# Lecture Notes: Reshaping an Antibody Interface, Residue by Residue

The target is a DUF2218 domain-containing protein from Actinomycetes.

Target sequence: MTNTATATVATTAAPRYAKQLASHLGRRSEIKEIGEDIAIVLTVGECRLHSTPEALELTATADTEEDLKTVTRVVGSHLERFGQRNELAVDWNY

Starting antibody Fv (H: heavy chain, L: light chain, each numbered sequentially): VH: QVQLQQSGDDLVKPGASVKLSCKASGYTFDDDIFDWIKQRPGQGLEWIGRIIPGFGWIYYNEIFKGKATLTVDISSSTAYIQLSSLSSEDSAVYFCARGNILNPRLEYWGQGTSVTVSS VL: DIQMTQSPASLSASVGETVTITCRTSGDVRGYVAWYQQKQGKSPQLLVYNANKLADGVPSRFSGSGSVTQYTLKISSLQPEDFGNYYCQHYRPLPPTFGGGTKVEIK

A model of the two together, with the target as the first chain:
Amino acid sequence: MTNTATATVATTAAPRYAKQLASHLGRRSEIKEIGEDIAIVLTVGECRLHSTPEALELTATADTEEDLKTVTRVVGSHLERFGQRNELAVDWNY
Amino acid sequence: QVQLQQSGDDLVKPGASVKLSCKASGYTFDDDIFDWIKQRPGQGLEWIGRIIPGFGWIYYNEIFKGKATLTVDISSSTAYIQLSSLSSEDSAVYFCARGNILNPRLEYWGQGTSVTVSS
Amino acid sequence: DIQMTQSPASLSASVGETVTITCRTSGDVRGYVAWYQQKQGKSPQLLVYNANKLADGVPSRFSGSGSVTQYTLKISSLQPEDFGNYYCQHYRPLPPTFGGGTKVEIK
Repeated sequence: MTNTATATVATTAAPRYAKQLASHLGRRSEIKEIGEDIAIVLTVGECRLHSTPEALELTATADTEEDLKTVTRVVGSHLERFGQRNELAVDWNY
Repeated sequence: QVQLQQSGDDLVKPGASVKLSCKASGYTFDDDIFDWIKQRPGQGLEWIGRIIPGFGWIYYNEIFKGKATLTVDISSSTAYIQLSSLSSEDSAVYFCARGNILNPRLEYWGQGTSVTVSS
Repeated sequence: DIQMTQSPASLSASVGETVTITCRTSGDVRGYVAWYQQKQGKSPQLLVYNANKLADGVPSRFSGSGSVTQYTLKISSLQPEDFGNYYCQHYRPLPPTFGGGTKVEIK
């Protein structure tokens, strides 16, 4: 059974933030390019990044609820750090 | 270079508690994990639990719940394990080890602390 | 919880021989397996991670392989300093677990 969480982060700089996430997290994780999307593959799950002109859309998946918590917290906290000046907040829907 | 300096060896009585420390040099990452591993004399390695200071998360091996309590002092970059209600089965070397939550292989190990429980 | 069944429990080999240590897992660990060396009285040291990646500073005579539920550490051209204990570990999913260990003796 796959556990999924989503978040939509309003921004006009979605491609830049997606690239920042991929560059930073890719130091220790696999980055897949799927069409125009990016997937960050962690040992415990993955997070797919989809950029639109108005938002960065995040889809996190994992095999367990605890692993999903890890994926969402790791990705979310890094994105909030990158977007600190613009007060980005990542609110997950589980 | 990352170093993990563990507290000195301890001789303790049955029923007592002991608190061991593991001081990390160069601690700078929210993503770091600290694991504790038990090794009884002549035996293999047994995972006790994990603390992730940047997120405040703690995970325990089921068999160590109630025995071990993991804490961290972020300001001193020091992880702790407290072992309660000590018995002879708790006599072991206790290692701390450091990895990263993104791929949690244990890259750096402390030197180990020997705990001896004697009557 | 996933069990790691490591074999053999011990082996003796001459300098220059090639030895192989195997771990079988009770479930698919997706290649997230590490191998550690522990010399007498010392801490374990990481040799291999992600099944086949060599850790920094580890001699190339060490190699790892495997997938799904079977993983192997190979030591080619065994050297006197390779004496010690070897442990496999998976780190996906929680809790991580270790194999029972293999004692390697040089004769």

Every structure and every binding outcome below was computed, not measured in a laboratory.

## 1. H:D30->Y and L:R30->N

After H:D30->Y and L:R30->N, the predicted affinity for the target was far lower, and the starting design remained the running best. H:D30, in CDR-H1, had formed a salt bridge with target R81; L:R30, in CDR-L1, had formed one with target D63. With both replaced, the modelling no longer gave a trustworthy placement. Neither new side chain carries a charge, so losing both ion pairs probably hurt, but the trial cannot apportion the damage.

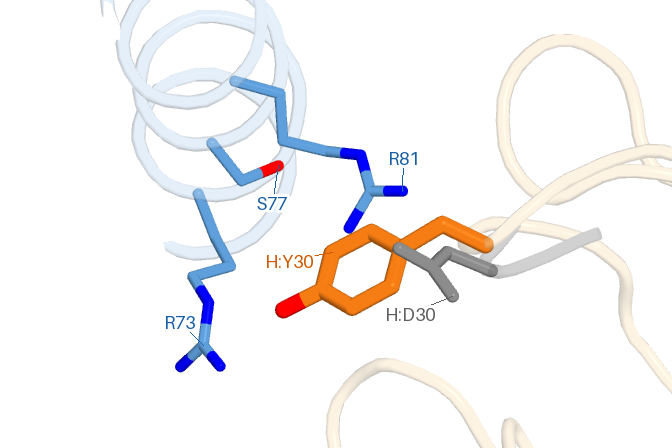
Close-up of H:D30->Y, with the old side chain gray, the new one orange and target residues R73, S77 and R81 blue. In every panel, a dashed line is a polar contact in that particular model; only those that persist from model to model count as bonds in the text.

## 2. L:R92->T

With variant L:R92->T on the binder, predicted affinity increased relative to the running best, and the substitution was kept. In CDR-L3, R92 had hydrogen-bonded to the backbone of target T43, packed against T43 and V44, and paired with D63. T92 kept the backbone hydrogen bond and the T43 packing. L:R30 also exchanged its D63 salt bridge for a hydrogen bond to T43's backbone. On paper contacts were lost, so the contacts do not explain the gain.

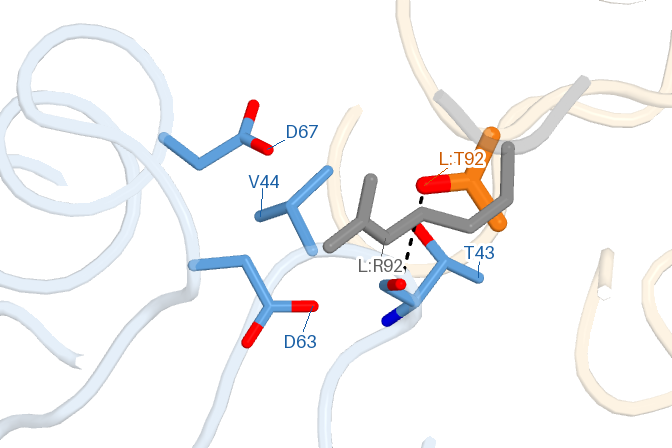
Close-up of L:R92->T with target residues T43, V44, D63 and D67.

## 3. H:P104->N

The substitution H:P104->N outperformed the running best in the predictions and was carried forward. P104, in CDR-H3, had packed on target T43; N104 made only slight contact with T43 and V44. The larger changes were next door. H:N103 gave up its packing on T43, but its side chain now hydrogen-bonded to the backbone of R28 and its own backbone to T43. L:R30 returned to its salt bridge with D63. The benefit may therefore have come through the neighbors rather than from N104 itself.

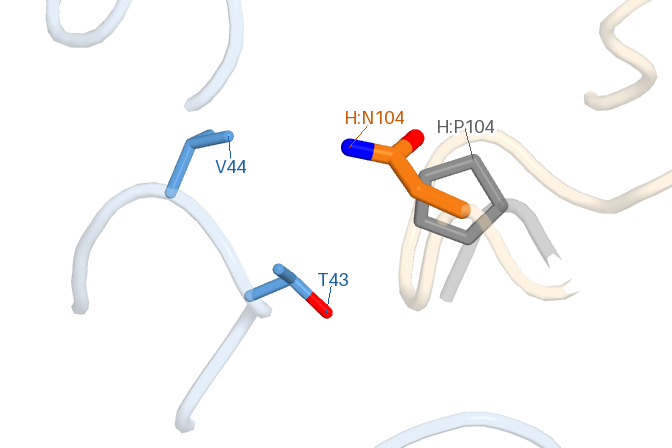
Close-up of H:P104->N with target residues T43 and V44.

## 4. H:I33->T and L:L94->T

Incorporating H:I33->T and L:L94->T was predicted to boost affinity, and the pair joined the running best. H:33, in CDR-H1, had no steady target contact before or after. L:94, in CDR-L3, had none as leucine, but as threonine it hydrogen-bonded to target D67 through both side chain and backbone. A small polar residue plausibly suits an acidic neighbor better than leucine does. Meanwhile H:F55 moved off V74 onto S77, H78 and R81, and H:W57 lost its packing on K69 and T70. The two substitutions were not separated.

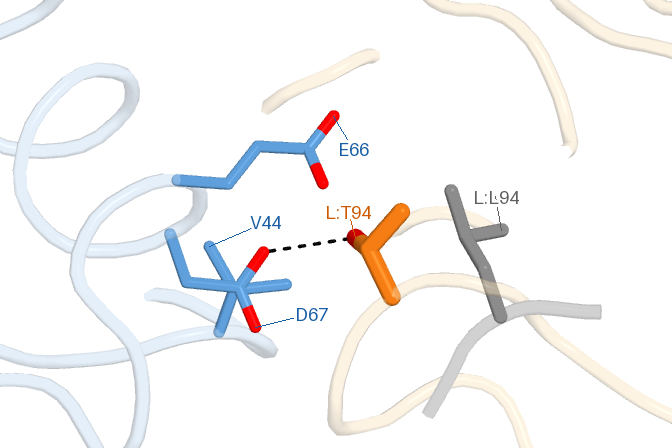
Close-up of L:L94->T with target residues V44, E66 and D67.

## 5. H:N103->T

After H:N103->T, the predicted affinity for the target was far lower, and the running best stood. The side-chain hydrogen bond to R28's backbone disappeared, while the backbone hydrogen bond to T43 survived. The whole pose also shifted: H:F55 left H78 and R81 for V74, H:Y59 lost a hydrogen bond to T70, and H:D32 gained a salt bridge with R28. Losing the R28 link may have contributed, but the shift makes it unsafe to blame that alone.

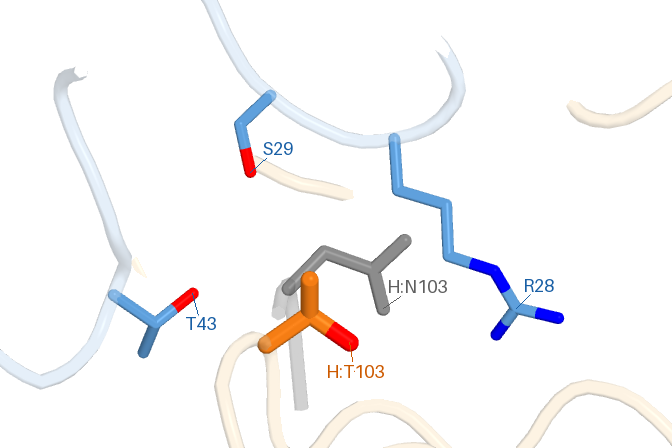
Close-up of H:N103->T with target residues R28, S29 and T43.

## 6. H:D31->N, H:W57->Y and H:N103->S

With the variant H:D31->N, H:W57->Y and H:N103->S, predicted affinity decreased relative to the running best, so the set was dropped. D31's hydrogen bond to target H78 gave way to slight contact. In CDR-H2, W57 had packed on R73 and V74, whereas Y57 only grazed E66 and R73. S103 kept the backbone hydrogen bond to T43 but lost the side-chain link to R28. Tyrosine's smaller aromatic surface may have cost some packing, but the three changes cannot be ranked.

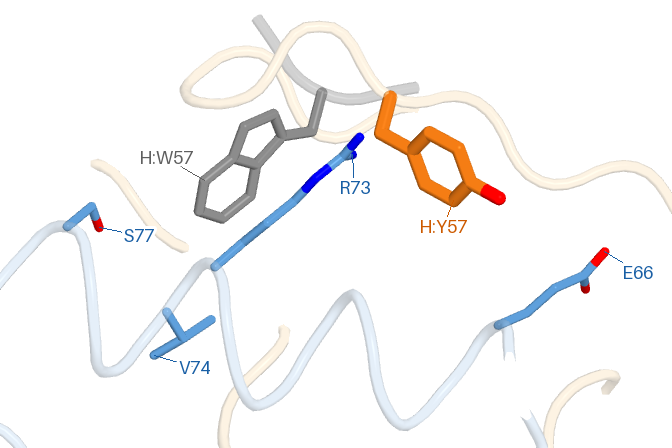
Close-up of H:W57->Y with target residues E66, R73, V74 and S77.

## 7. H:N104->P and L:T92->R

The substitution set H:N104->P and L:T92->R matched the running best in the predictions and was not adopted. It restored the starting residues at both positions. P104 packed on T43, as N104 had. R92 kept the hydrogen bond to T43's backbone and regained V44 packing and the D63 salt bridge, but H:N103 lost its backbone hydrogen bond to T43. Gains and losses may have cancelled. The benefit of the earlier changes at these positions evidently depended on the rest of the design.

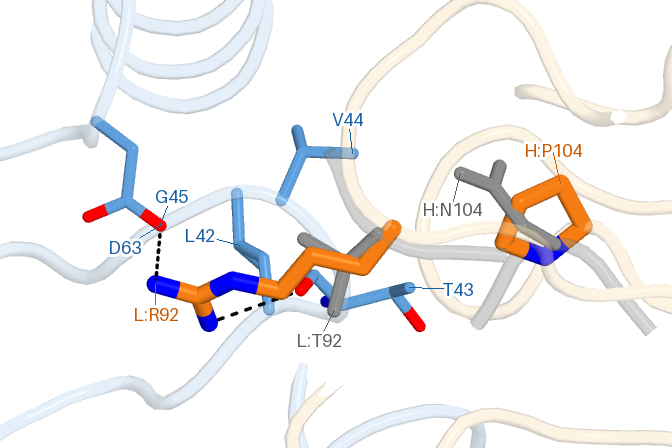
Close-up of L:T92->R and H:N104->P with target residues L42, T43, V44, G45 and D63.

## 8. H:G54->M and H:N103->D

Incorporating H:G54->M and H:N103->D was predicted to leave affinity about the same, and the running best was retained. G54, in CDR-H2, had only brushed R81, and M54 made no steady contact. D103 replaced the hydrogen bond to R28's backbone with a salt bridge to R28, keeping its backbone hydrogen bond to T43. Opposite charges attract, so the new pair probably offset the lost hydrogen bond.

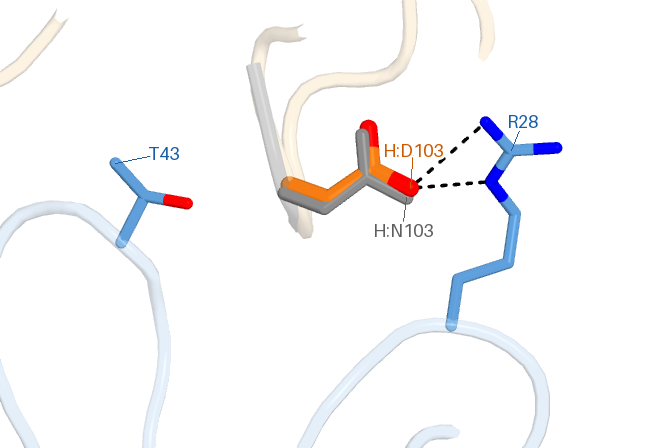
Close-up of H:N103->D with target residues R28 and T43.

## 9. L:P93->L

After L:P93->L, the predicted affinity for the target was lower, and the running best was unchanged. This CDR-L3 position had touched T64 and D67 only lightly; L93 touched D63 and D67 just as lightly. The visible losses lay elsewhere: H:Y59's hydrogen bond to R73, H:N104's packing on T43, and L:T92's hydrogen bond to T43's backbone. The contacts at position 93 do not themselves explain the drop.

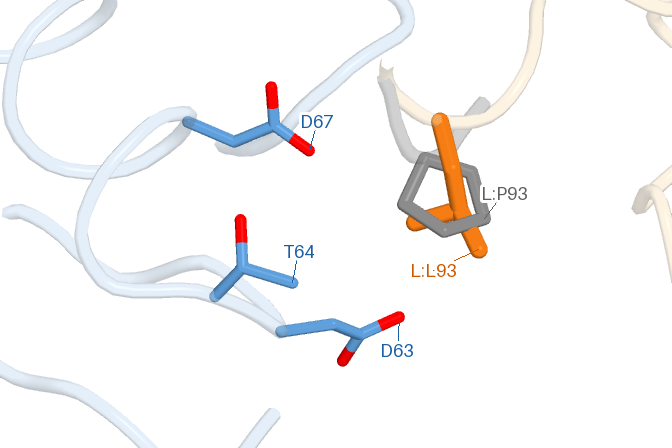
Close-up of L:P93->L with target residues D63, T64 and D67.

## 10. H:L102->M

With variant H:L102->M on the binder, predicted affinity decreased relative to the running best, and the leucine stayed. L102, in CDR-H3, packed on target L25, R28 and L42 and shared a backbone-to-backbone hydrogen bond with T43. M102 kept all of this and added V74. The pose shifted, however, with H:F55 moving from S77, H78 and R81 to R73 and V74. The local contacts do not account for the loss.

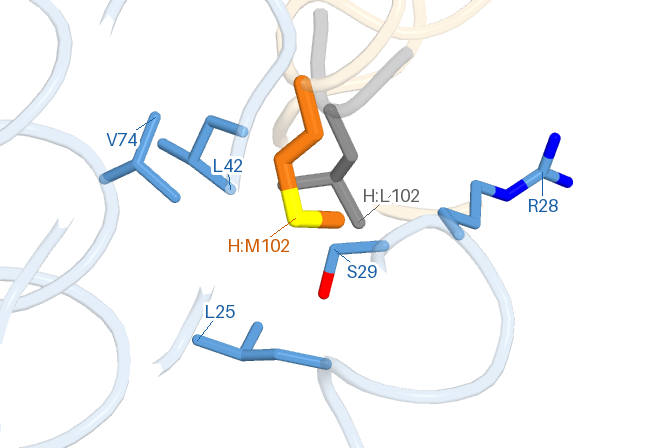
Close-up of H:L102->M with target residues L25, R28, S29, L42 and V74.

## 11. H:D31->W, H:L102->S and H:N104->S

The substitution set H:D31->W, H:L102->S and H:N104->S underperformed the running best in the predictions and was discarded. W31 packed on H24, L25 and H78, replacing D31's hydrogen bond to H78. S102 gained a hydrogen bond to S29 but lost contact with L25 and L42. S104 still packed on T43. Small, polar serine is a poor partner for two leucines, which may be part of the reason, though the set leaves this unproven.

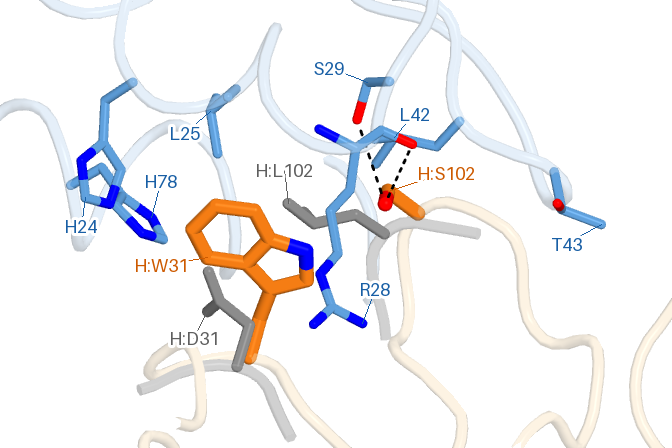
Close-up of H:L102->S and H:D31->W with target residues H24, L25, R28, S29, L42, T43 and H78.

## 12. H:D30->K, H:D31->T and L:Y32->T

Incorporating H:D30->K, H:D31->T and L:Y32->T was predicted to reduce affinity greatly, and the running best held. Before the change, D30 paired with R81, D31 hydrogen-bonded to H78, and L:Y32 packed on T43. Afterward the model offered no dependable placement. Lysine in place of D30 would set like charge against R81, a likely problem, but the other two changes may share the blame.

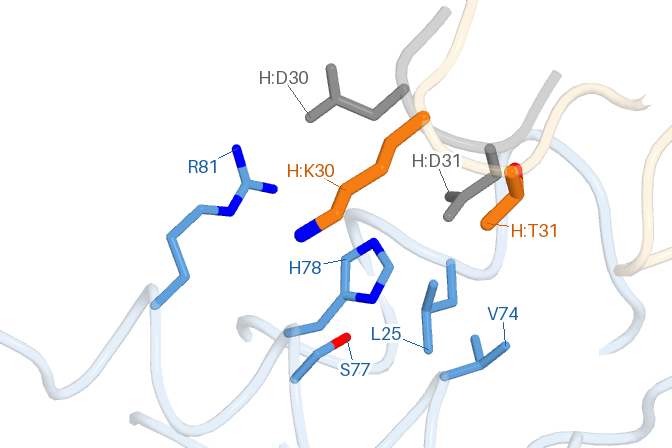
Close-up of H:D30->K and H:D31->T with target residues L25, V74, S77, H78 and R81.

## 13. H:D31->K

After H:D31->K, the predicted affinity for the target was far lower, and D31 remained in the running best. As a lone substitution, this one is easier to read. The hydrogen bond to H78 was gone, and again no reliable pose emerged. The site is rich in arginines, so added positive charge was probably unwelcome.

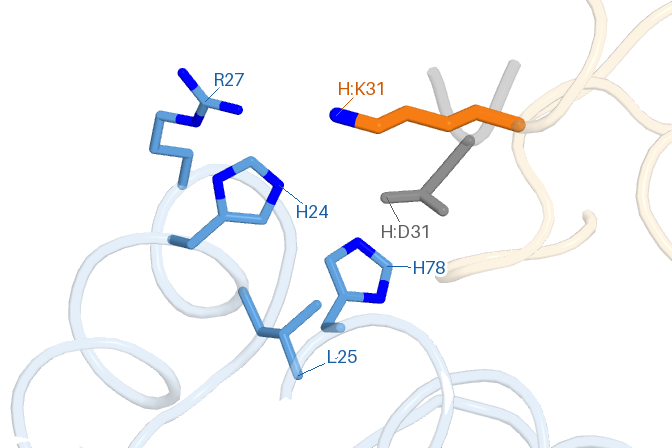
Close-up of H:D31->K with target residues H24, L25, R27 and H78.

## 14. L:T94->N

With variant L:T94->N on the binder, predicted affinity decreased greatly relative to the running best, and T94 was kept. Both hydrogen bonds to D67 vanished, leaving a faint contact with E66. Hydrogen bonds from H:Y59 to R73 and from L:T92 to T43's backbone were lost too. Asparagine is also polar but larger, so polarity alone was apparently not enough here.

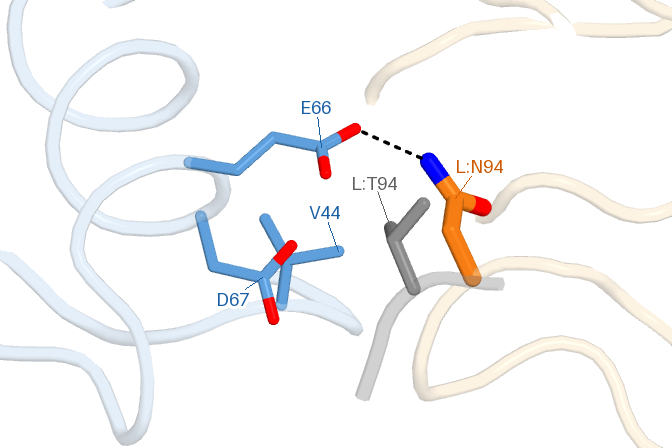
Close-up of L:T94->N with target residues V44, E66 and D67.

## 15. H:I101->L and L:P93->L

The substitution set H:I101->L and L:P93->L outperformed the running best in the predictions and was carried forward. L101, in CDR-H3, packed on T70 and V74 just as I101 had, and L93 made no steady contact. Elsewhere, H:D30 gained a hydrogen bond to S77 and H:D31 packed on V74 and H78, while H:F55 lost H78 and R81. Since L:P93->L had done worse alone, the gain probably needed H:I101->L, by itself or in combination.

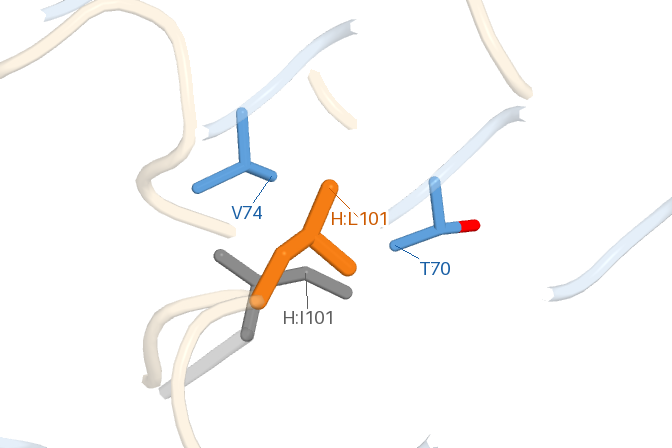
Close-up of H:I101->L with target residues T70 and V74.

## 16. H:D31->T, H:N103->T and H:L106->M

Incorporating H:D31->T, H:N103->T and H:L106->M was predicted to boost affinity, and the set entered the running best. T31 barely met H78, T103 kept only its backbone hydrogen bond to T43, and position 106 had no steady contact either way. The pose shifted: H:F29 now packed on R27 and R28, and H:D30 hydrogen-bonded to H24. These new contacts may have compensated for the losses, but no single substitution can be credited.

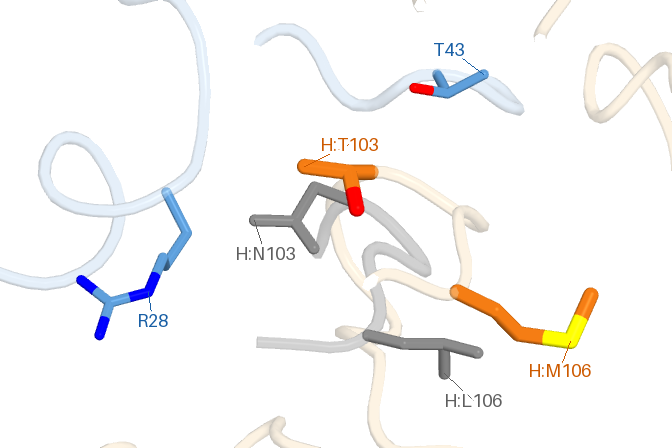
Close-up of H:N103->T and H:L106->M with target residues R28 and T43.

## The final design

The design from this last trial was the overall best, predicted to bind far better than the start.

Final sequence: VH: QVQLQQSGDDLVKPGASVKLSCKASGYTFDTDTFDWIKQRPGQGLEWIGRIIPGFGWIYYNEIFKGKATLTVDISSSTAYIQLSSLSSEDSAVYFCARGNLLTNRMEYWGQGTSVTVSS VL: DIQMTQSPASLSASVGETVTITCRTSGDVRGYVAWYQQKQGKSPQLLVYNANKLADGVPSRFSGSGSVTQYTLKISSLQPEDFGNYYCQHYTLTPPTFGGGTKVEIK

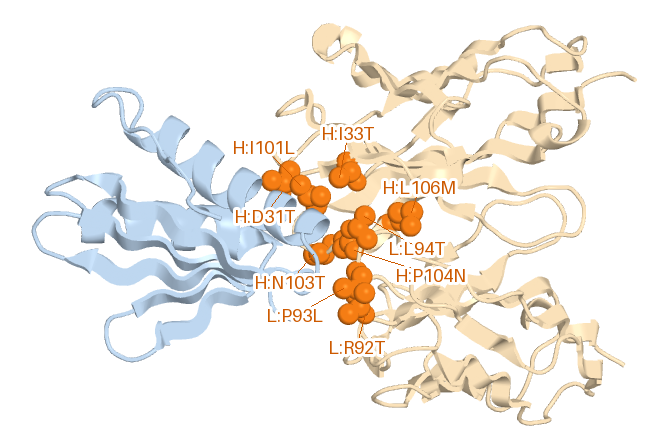
The whole final complex, target pale blue and binder pale orange, with side chains that differ from the start as orange spheres.

## What this target wants from a binder

The predictions favored a heavy chain that lays greasy and aromatic side chains along the target's helices. H:102 should be leucine, covering L25 and L42; methionine alone did worse. H:101 accepted isoleucine or leucine against T70 and V74, with leucine appearing in the better pair. Aromatics at H:55 and H:57 packed around R73, V74 and S77, though W57 was tested only within a set.

An acid at H:30 suited R81. Both sets that removed it fell far behind, though never with that change alone. At H:31, lysine should be avoided, while threonine was acceptable in the final setting. H:103 depended on context: threonine failed alone yet sat in the final design, and its backbone hydrogen bond to T43 persisted in both cases.

On the light chain, threonine at L:94 suited D67, and asparagine there should be avoided. Threonine at L:92 helped when first introduced, but arginine was matched later alongside H:P104. The broadest caution is that neighboring changes altered several verdicts, so a substitution is best judged in the design that will carry it.